# Antibody Fv changes against a DUF2132 domain-containing protein

The target was a DUF2132 domain-containing protein from a Flavobacteriales bacterium.

Target sequence: MKRKTLVVMILELVEEYGWKELSELTRVSTFRKSPDFTTSLKYLHKTPSAKKKVEDLYFKMVTEKDSGNSIAVFSSVACEVYL

Starting Fv, numbered sequentially along each chain: VH: QVQLQESGPGLVKPSETLSLTCTVSGGSVSSSGVSNGWIRQPPGKGLEWIGSIYDSGSTNYNPSLKSRVTISVDTSKNQFSLKMNSMTAADTAVYYCARTEPVEVRGVLLNGLGAFLYWGQGTLVTVSS VL: QSALTQPPSVSGAPGQRVAISCTGSSADVKDDYLPHWYQQLPRTAPKLLIYGGKYRFSGVPDRFSGSQSGTSASLVITGLQPEDEADYFCQSKDYFTLITVFGTGTKVTVL

Co-folded model of the target and the binder:
């Protein structure tokens, strides 16, 4: 299993959806208005509700790609995904 | 394609100020999402980041050097520069200018990752009496 | 300034696989660790190989790959070639302070 961190989650989400769709799916306008990796990470570290939306979207994306062959293990720590 | 070229003196006396300039060609020194920086390497040793200047004009410096370093941009010459005060023998190194740009992954620009895509060839600066 | 820890040297015969670790030191390495990798051939400037932990820069052969788990990262060279003999550096950026840190460097020797 690999531990996924916030920086990796954002990178993979941006690769999958792009900044505009990521903003729409998470309702985090920073991704559309300031589509910058540094600015986005700073915002998420300050904004727990936005961070949770990103984590939830990432978890959904990973689960959909791994359907049939993998079991995602939920941690009591919301920022960890065990694959 | 973007290219970087360092220029400046190769010899500096102790206590004097180093002044280096990096000329950017094939792109703008202040294009959106760009940062330009200086990195040095003492002979036989590793790389040390000195500081960077962003497209906004904001600067950021290595905390261990911050008190004696200034990085600036001259957009009319498409250049950015390093000044480092109070030079000592420990500052003898090859000095590189380098540049970050947004990188593309599957049609998406990744701004602000902080990887240096382009490097100058470096210039040796020796601090000697 | 903190350095990222790398082994001082690794070696391999032509055609072999070598791996170079890059580990963030102390509690200051956070969830935002995302290293980039550079090759420095003798008497030349560094050149970007891998950015964002895993993406190859333009023109980099696919025998170079990067991976990451938590605060530890690796550059892997498969099918080692004589021209891969060089110094290799990792680099990261603290996204809060914007401070950039390079690794201690690894000399790759081709036997």
């Amino acid at each position: 299993m690999k531990r996924k961190t916030l920086v990796v989650m954002i990178l993979e989400l941006v690769e999958e959806y792009g900044w505009k769709e990521l903003s729409e799916l998470t309702r985090v306008s920073t991704f559309r208005k300031s589509p910058d990796f540094t600015t986005s990470l700073k915002y998420l570290h300050k904004t727990p509700s936005a961070k949770k939306k990103v984590e939830d979207l990432y978890f959904k994306m990973v689960t959909e790609k791994d359907s049939g062959n993998s079991i995602a293990v939920f941690s009591s720590v919301a920022c960890e995904v065990y694959l | 394609q973007v290219q970087l070229q360092e220029s400046g003196p190769g010899l500096v006396k102790p206590s004097e100020t180093l002044s280096l300039t990096c000329t950017v060609s094939g792109g703008s020194v202040s294009s959106s999402g760009v940062s330009n920086g200086w990195i040095r390497q003492p002979p036989g040793k590793g790389l040390e980041w000195i500081g960077s200047i962003y497209d906004s004009g904001s600067t950021n410096y290595n905390p261990s050097l911050k008190s004696r370093v200034t990085i600036s941009v001259d957009t009319s010459k498409n250049q950015f520069s390093l000044k480092m005060n109070s030079m000592t023998a420990a500052d003898t190194a090859v000095y590189y200018c380098a540049r970050t740009e947004p990188v593309e992954v599957r049609g998406v620009l990744l701004n602000g990752l902080g990887a240096f895509l382009y490097w100058g060839q470096g210039t040796l600066v020796t601090v000697s009496s | 300034q903190s350095a990222l820890t790398q082994p001082p040297s690794v070696s391999g015969a032509p055609g072999q696989r070598v791996a170079i670790s890059c580990t963030g030191s102390s509690a200051d390495v956070k969830d935002d660790y995302l290293p980039h990798w550079y090759q420095q051939l003798p008497r030349t400037a560094p050149k970007l190989l891998i950015y964002g932990g895993k993406y190859r820069f333009s023109g980099v052969p696919d025998r170079f790959s990067g991976s990451q788990s938590g605060t530890s990262a690796s550059l892997v060279i498969t099918g080692l070639q004589p021209e891969d003999e060089a110094d290799y550096f990792c680099q990261s950026k603290d996204y809060f302070t914007l401070i950039t840190v390079f690794g201690t460097g690894t000399k790759v020797t081709v036997l």

All structures and binding effects here were computed rather than measured, so they may be mistaken.

## Glycines in CDR-L2 and CDR-H3

In the predictions, VL Gly52Gln appeared to compromise binding severely. In the starting design, which served as the first template, this CDR-L2 glycine only grazed target Leu11. With glutamine, the Fv could not be placed reliably on the target, perhaps because a long polar side chain had no room beside that hydrophobic residue.

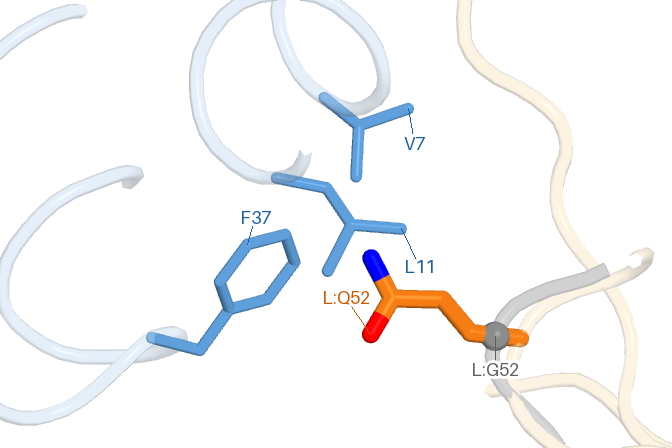
VL Gly52Gln overlaid on the template pose, with the old residue in gray, the new one in orange, and target Val7, Leu11 and Phe37 in blue. Only one of the repeated predictions is pictured each time, with dashes for its possible hydrogen bonds; the text goes by what most predictions agree on, which may be fewer bonds.

The next design, VH Gly112Leu, was rated a much worse binder in the modelling. The CDR-H3 glycine had lain just within reach of target Phe37 and Thr38, and leucine left no convincing bound arrangement. Either the space was too narrow or, just as plausibly, the loop needed backbone angles that favor glycine. The template kept both glycines.

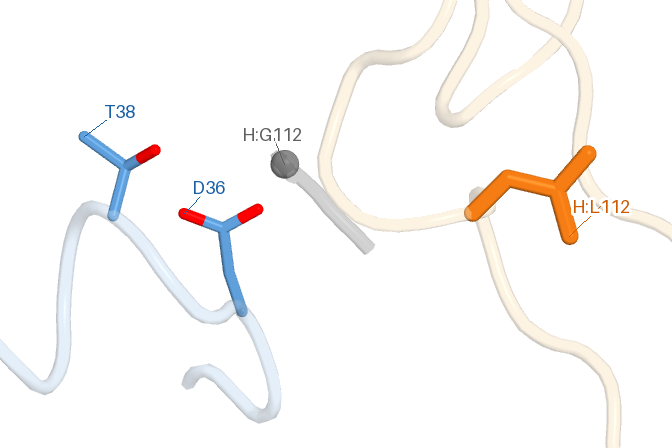
VH Gly112Leu overlaid on the template pose, beside target Asp36 and Thr38.

## The CDR-L1 and CDR-L2 surface

Adding VL Tyr33Gln was expected to make binding weaker. The tyrosine had only brushed target Val7, and glutamine made no lasting contact. Elsewhere, VH Leu110 moved from target Leu11 to Trp19, VH Val105 picked up target Leu11, and VL Lys54 lost its salt bridge to target Glu12. The ring, which was retained, may have helped organize the neighboring loops.

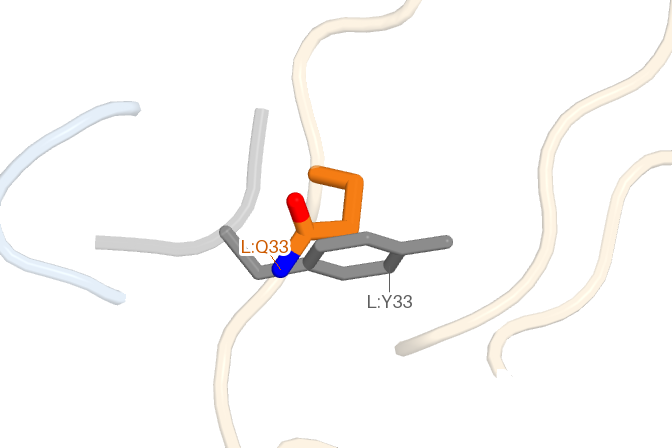
VL Tyr33Gln, with no target residue near enough to show.

The VL Asp32Arg change hurt predicted binding and was dropped. The aspartate in CDR-L1 had rested against target Leu41 and hydrogen-bonded to target His45, whereas arginine gave no dependable complex. A short hydrogen-bond acceptor probably suited that histidine better than a long, positively charged donor.

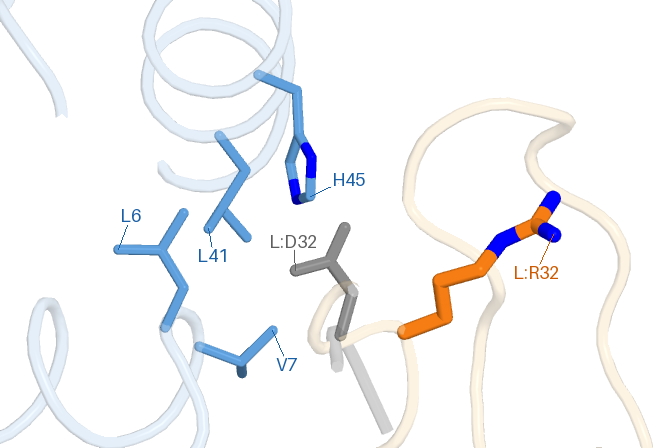
VL Asp32Arg with target Leu6, Val7, Leu41 and His45.

With VL Leu34Phe and VL Tyr55His together, the modelled grip on the target loosened greatly. The leucine had sat against target Val7 and Leu11, while the tyrosine had covered target Leu11 and Glu15 and hydrogen-bonded to the latter. No trustworthy binding mode emerged, and the pair was discarded. Crowding by phenylalanine or the shorter reach of histidine could have been responsible, but this design could not separate them.

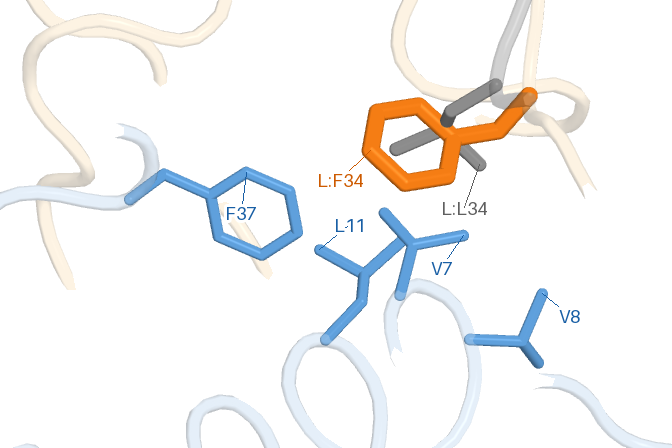
VL Leu34Phe overlaid on the template pose, among target Val7, Val8, Leu11 and Phe37.

## CDR-H3 and CDR-L3 around target Phe37

Swapping in VH Asn111Pro was predicted to leave the Fv a weaker binder. The asparagine had leaned on target Asp36 and shared a backbone hydrogen bond with target Phe37. Proline touched target Trp19, Pro35, Asp36 and Phe37, but the hydrogen bond vanished, the Fv shifted, and VL Tyr95 came off target Phe37. Proline has no backbone NH to donate, and the extra packing apparently did not compensate. The template stayed as it was.

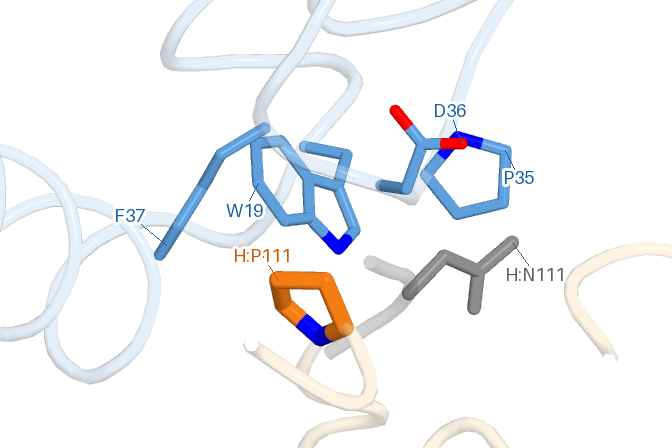
VH Asn111Pro with target Trp19, Pro35, Asp36 and Phe37.

By the calculations, VH Asn111Val combined with VL Tyr95Phe appeared to boost binding. Valine preserved both the contact with target Asp36 and the backbone bond to target Phe37. In CDR-L3, phenylalanine kept the tyrosine's contacts with target Phe37 and Leu41 and added target Val7 and Thr38.

Losing the hydroxyl may have let the ring settle into this largely nonpolar patch, and the branched valine may have steadied its loop. Neither change was tested alone, so the credit belonged to the pair. This design became the template.

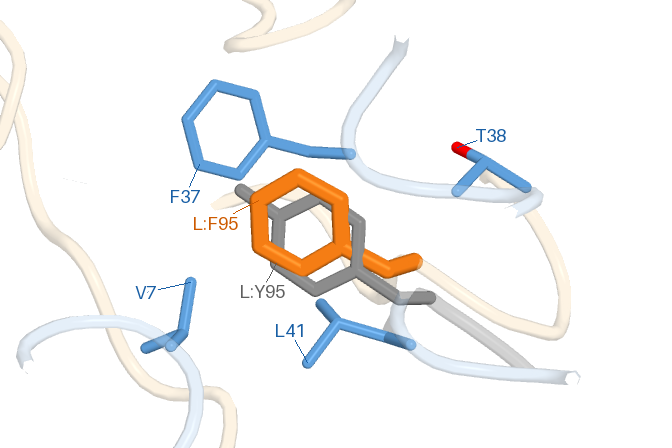
VL Tyr95Phe with target Val7, Phe37, Thr38 and Leu41.

## Along the target helix from Val7 to Glu15

The design pairing VL Leu34Phe with VL Tyr55Phe came out as a far worse predicted binder than the new template. The contacts of both positions with target Val7, Leu11 and Glu15 gave way to an uncertain placement of the whole Fv. Phenylalanine at VL 55 kept the ring but lacked a hydroxyl to offer target Glu15, though the accompanying change obscured any cost of that loss.

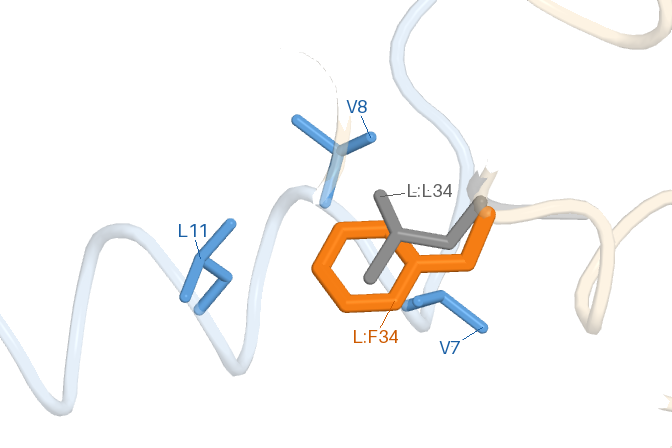
VL Leu34Phe with target Val7, Val8 and Leu11.

Introducing VH Arg106Phe was expected to weaken binding sharply. This CDR-H3 arginine made only marginal contact with target Glu15 in the template, yet phenylalanine produced no credible complex. So light a contact did not explain the size of the loss, although a positive charge could have attracted the acidic helix face from a distance.

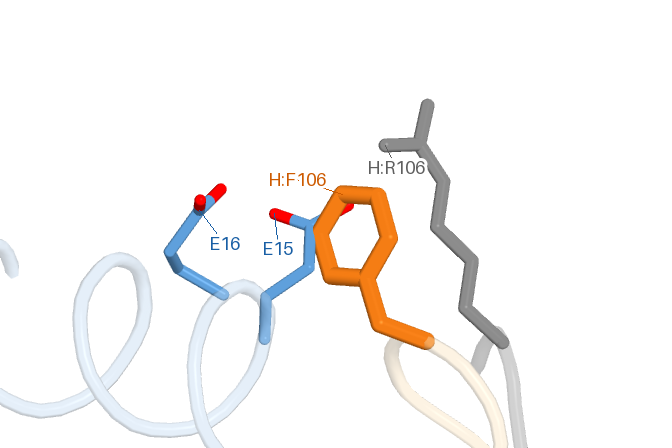
VH Arg106Phe overlaid on the template pose, near target Glu15 and Glu16.

On its own, the VL Leu34Phe change badly hurt computed binding. Where leucine had fitted against target Val7 and Leu11, phenylalanine again left the Fv without a well-defined position. This change was therefore enough to account for both earlier double changes that contained it, leaving the replacements at VL Tyr55 unresolved. Shape seemed to matter here, since both side chains are hydrophobic. None of these three designs replaced the template.

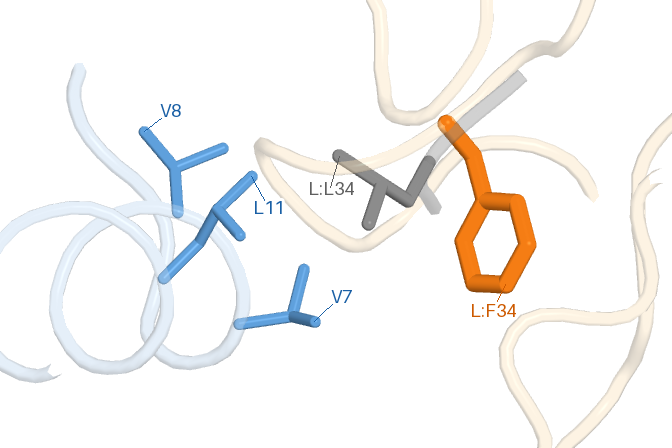
VL Leu34Phe overlaid on the template pose, against target Val7, Val8 and Leu11.

## The hydrophobic center and its rim

The predicted grip of the variant carrying VH Leu109Tyr and VL Phe95Asn loosened drastically. The leucine's backbone had hydrogen-bonded to target Trp19, and the phenylalanine had nestled among target Val7, Phe37, Thr38 and Leu41. The variant found no reliable docking and was set aside. A small polar asparagine would be a poor substitute for that ring, but the bulkier tyrosine might also have disturbed CDR-H3.

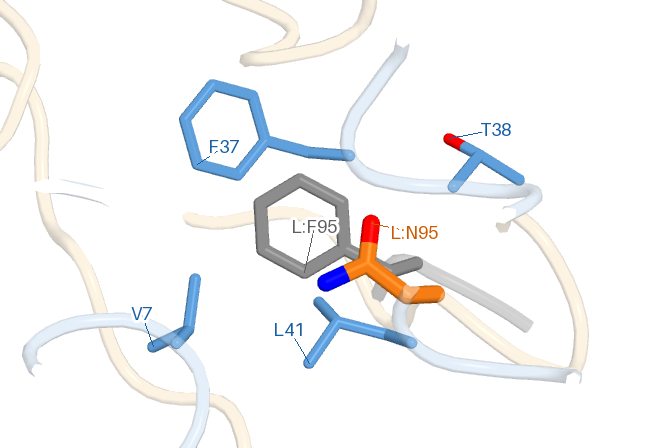
VL Phe95Asn with target Val7, Phe37, Thr38 and Leu41.

Swapping in VL Asp32Phe and VL Phe96Glu left a weaker binder in the model. At VL 32, the aspartate's faint contacts with target Val7, Leu41 and His45 became firmer packing on the last two. At VL 96, packing against target Leu41, Lys42 and His45 dwindled to a light touch on the lysine and histidine, with no salt bridge. VL Leu98 gained target Thr38. These mixed effects did not reveal which change was costly, and neither was kept.

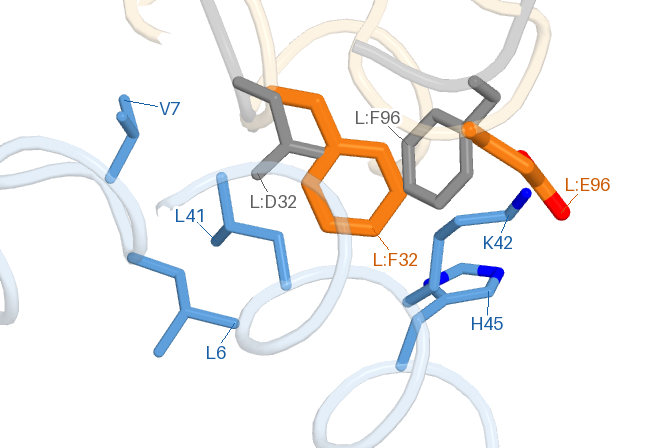
VL Asp32Phe and VL Phe96Glu with target Leu6, Val7, Leu41, Lys42 and His45.

As modelled, VL Leu34Tyr appeared to compromise binding heavily. The leucine's fit against target Val7 and Leu11 was replaced by no dependable arrangement at all. Tyrosine thus behaved like phenylalanine, suggesting that the space against this helix was too tight for an aromatic ring. Leucine stayed.

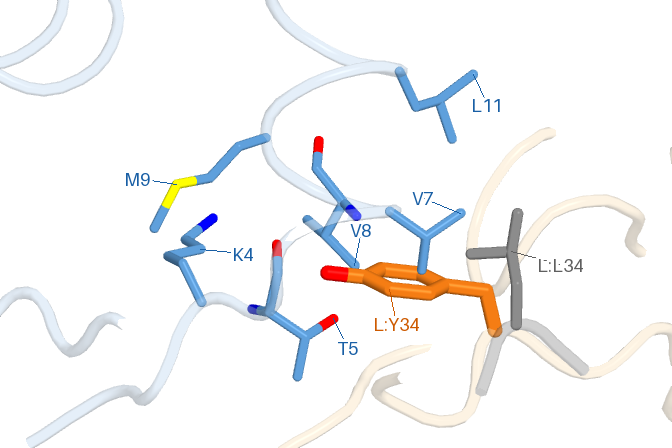
VL Leu34Tyr overlaid on the template pose, with target residues including Val7, Val8 and Leu11.

VL Asp31Ile was scored as a much poorer predicted binder and was not carried forward. The CDR-L1 aspartate had lain against target Leu6, but isoleucine held no steady contact, even though VL Asp32 gained packing on target Val7. A hydrophobic neighbor did not make this a site for a hydrophobic side chain. The lost contact hardly explained so large a drop, and an altered loop shape may have contributed.

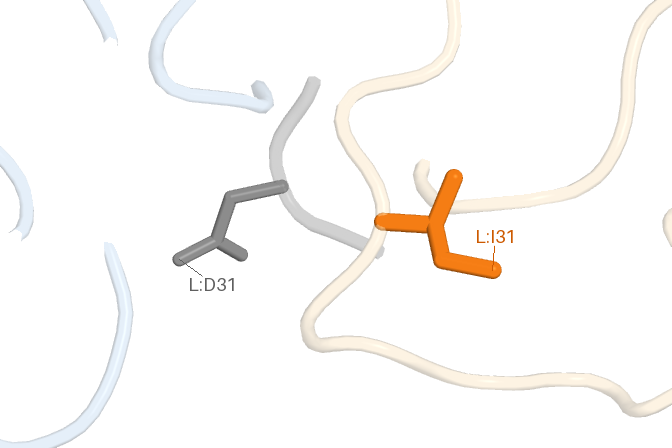
VL Asp31Ile, with the template overlaid on the new pose and no target residue near enough to show.

Putting VH Leu113Lys into the template was expected to make binding much weaker. This CDR-H3 leucine had pressed against target Phe37, and lysine yielded no convincing complex. Burying a charge in a nonpolar patch without a partner is costly, which was the likely problem. The change was rejected.

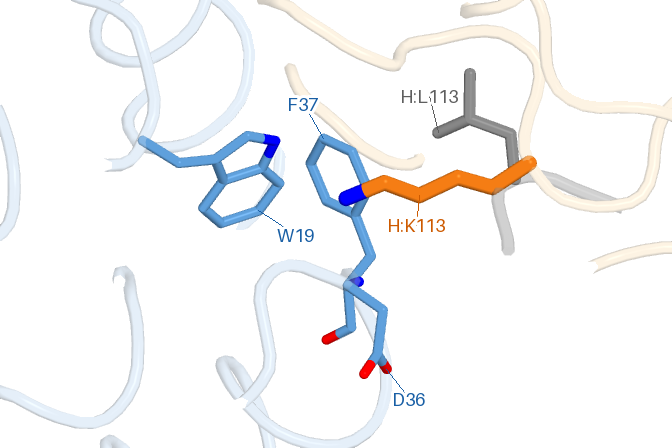
VH Leu113Lys overlaid on the template pose, near target Trp19, Asp36 and Phe37.

The combined VH Arg106Tyr and VL Asp31Gly changes greatly hurt predicted binding. Tyrosine packed against target Glu15, which arginine had only skimmed, while VH Val105 lost its contact with that residue. Glycine traded the aspartate's packing on target Leu6 for a backbone hydrogen bond to target Thr5. Removing two charges may have outweighed the new contacts, though neither change could be singled out. The template again stood.

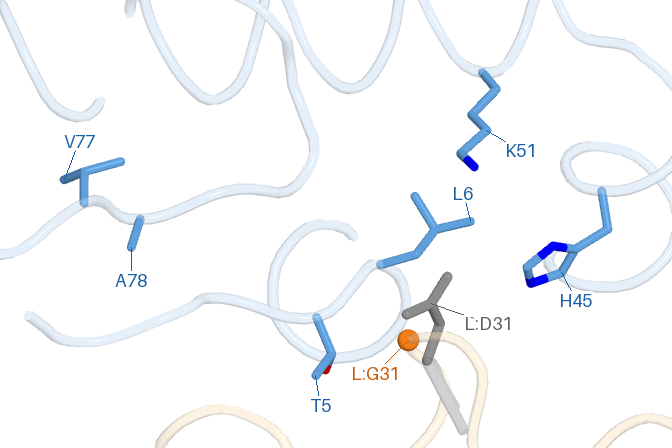
VL Asp31Gly with target residues including Thr5, Leu6, His45 and Lys51.

## CDR-L3 beside target Thr38 and Lys42

The computed grip of the VL Phe96Gln variant tightened. Phenylalanine had touched target Leu41, Lys42 and His45, whereas glutamine kept only the lysine, and VL Leu98 gained target Thr38. A flexible, neutral polar side chain may have suited this rim and let the loop settle. The same VL Leu98 contact had appeared in the unfavorable design containing VL Phe96Glu, so it did not guarantee a gain. The glutamine design became the template.

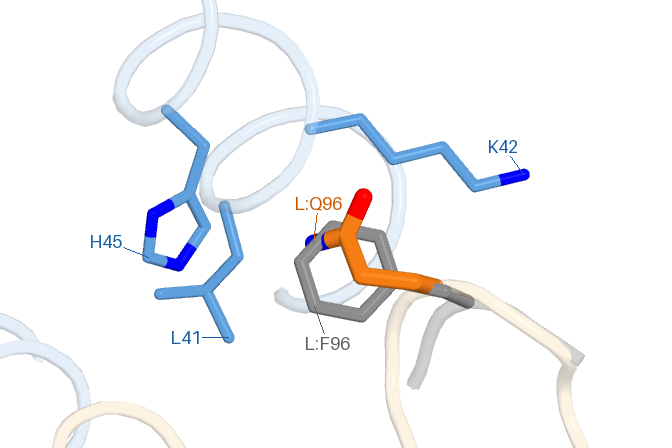
VL Phe96Gln with target Leu41, Lys42 and His45.

Swapping in VL Leu98Lys was predicted to give a weaker binder than that template. Lysine still rested on target Thr38, as leucine had, but VL Phe95 exchanged its contact with target Val7 for one with target Thr38. The charged residue may have nudged CDR-L3 and drawn the ring away from a better hydrophobic partner. Leucine was retained.

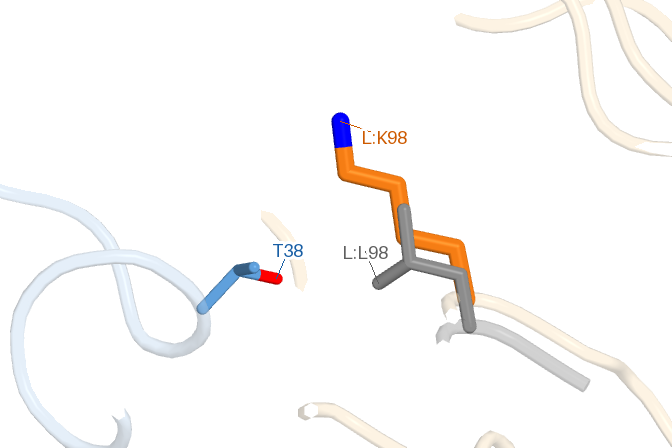
VL Leu98Lys beside target Thr38.

## The interface as a whole

The best design carried VH Asn111Val, VL Tyr95Phe and VL Phe96Gln. It was predicted to bind far better than the starting Fv, with moderate confidence in the modelled interface.

Final sequence: VH: QVQLQESGPGLVKPSETLSLTCTVSGGSVSSSGVSNGWIRQPPGKGLEWIGSIYDSGSTNYNPSLKSRVTISVDTSKNQFSLKMNSMTAADTAVYYCARTEPVEVRGVLLVGLGAFLYWGQGTLVTVSS VL: QSALTQPPSVSGAPGQRVAISCTGSSADVKDDYLPHWYQQLPRTAPKLLIYGGKYRFSGVPDRFSGSQSGTSASLVITGLQPEDEADYFCQSKDFQTLITVFGTGTKVTVL

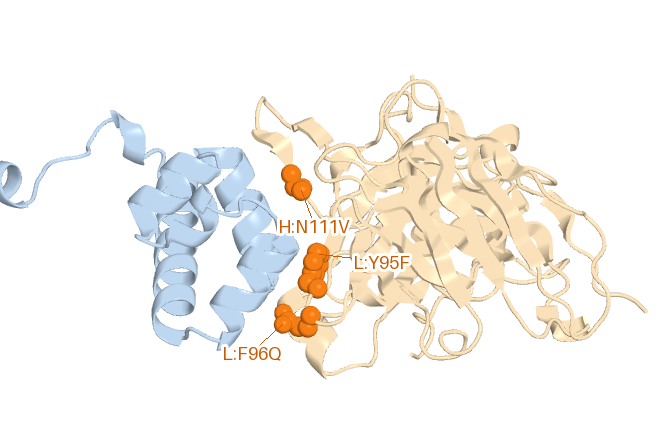
The final complex, with the target in pale blue, the Fv in pale orange and the side chains that differ from the start as orange spheres.

The predictions favored a closely fitted nonpolar center over target Val7, Leu11, Phe37 and Leu41. That meant leucine at VL 34 and VH 113, and phenylalanine at VL 95 together with valine at VH 111, whose backbone bonded to target Phe37. VH Leu110 also covered this patch, and the backbone of VH Leu109 held target Trp19.

Around that center, they favored mostly polar residues. In the final model, VL Asp31 formed a salt bridge with target Lys51 and backbone bonds with target Leu6 and Val7, while VL Asp32 hydrogen-bonded to target His45. VH Arg106 and VL Tyr55 engaged target Glu15, and VL Lys54 paired with target Glu12, although the separate worth of those two VL residues was not tested. Glutamine suited VL 96 beside target Lys42, with leucine preferred at VL 98 and tyrosine at VL 33.

The predictions argued against large side chains at VL Gly52 and VH Gly112, aromatic rings at VL 34, proline at VH 111, and positive charge at VL 32, VL 98 or VH 113. They also disfavored hydrophobic replacements for VL Asp31 and VH Arg106, even where those charged residues had seemed to touch the target only modestly.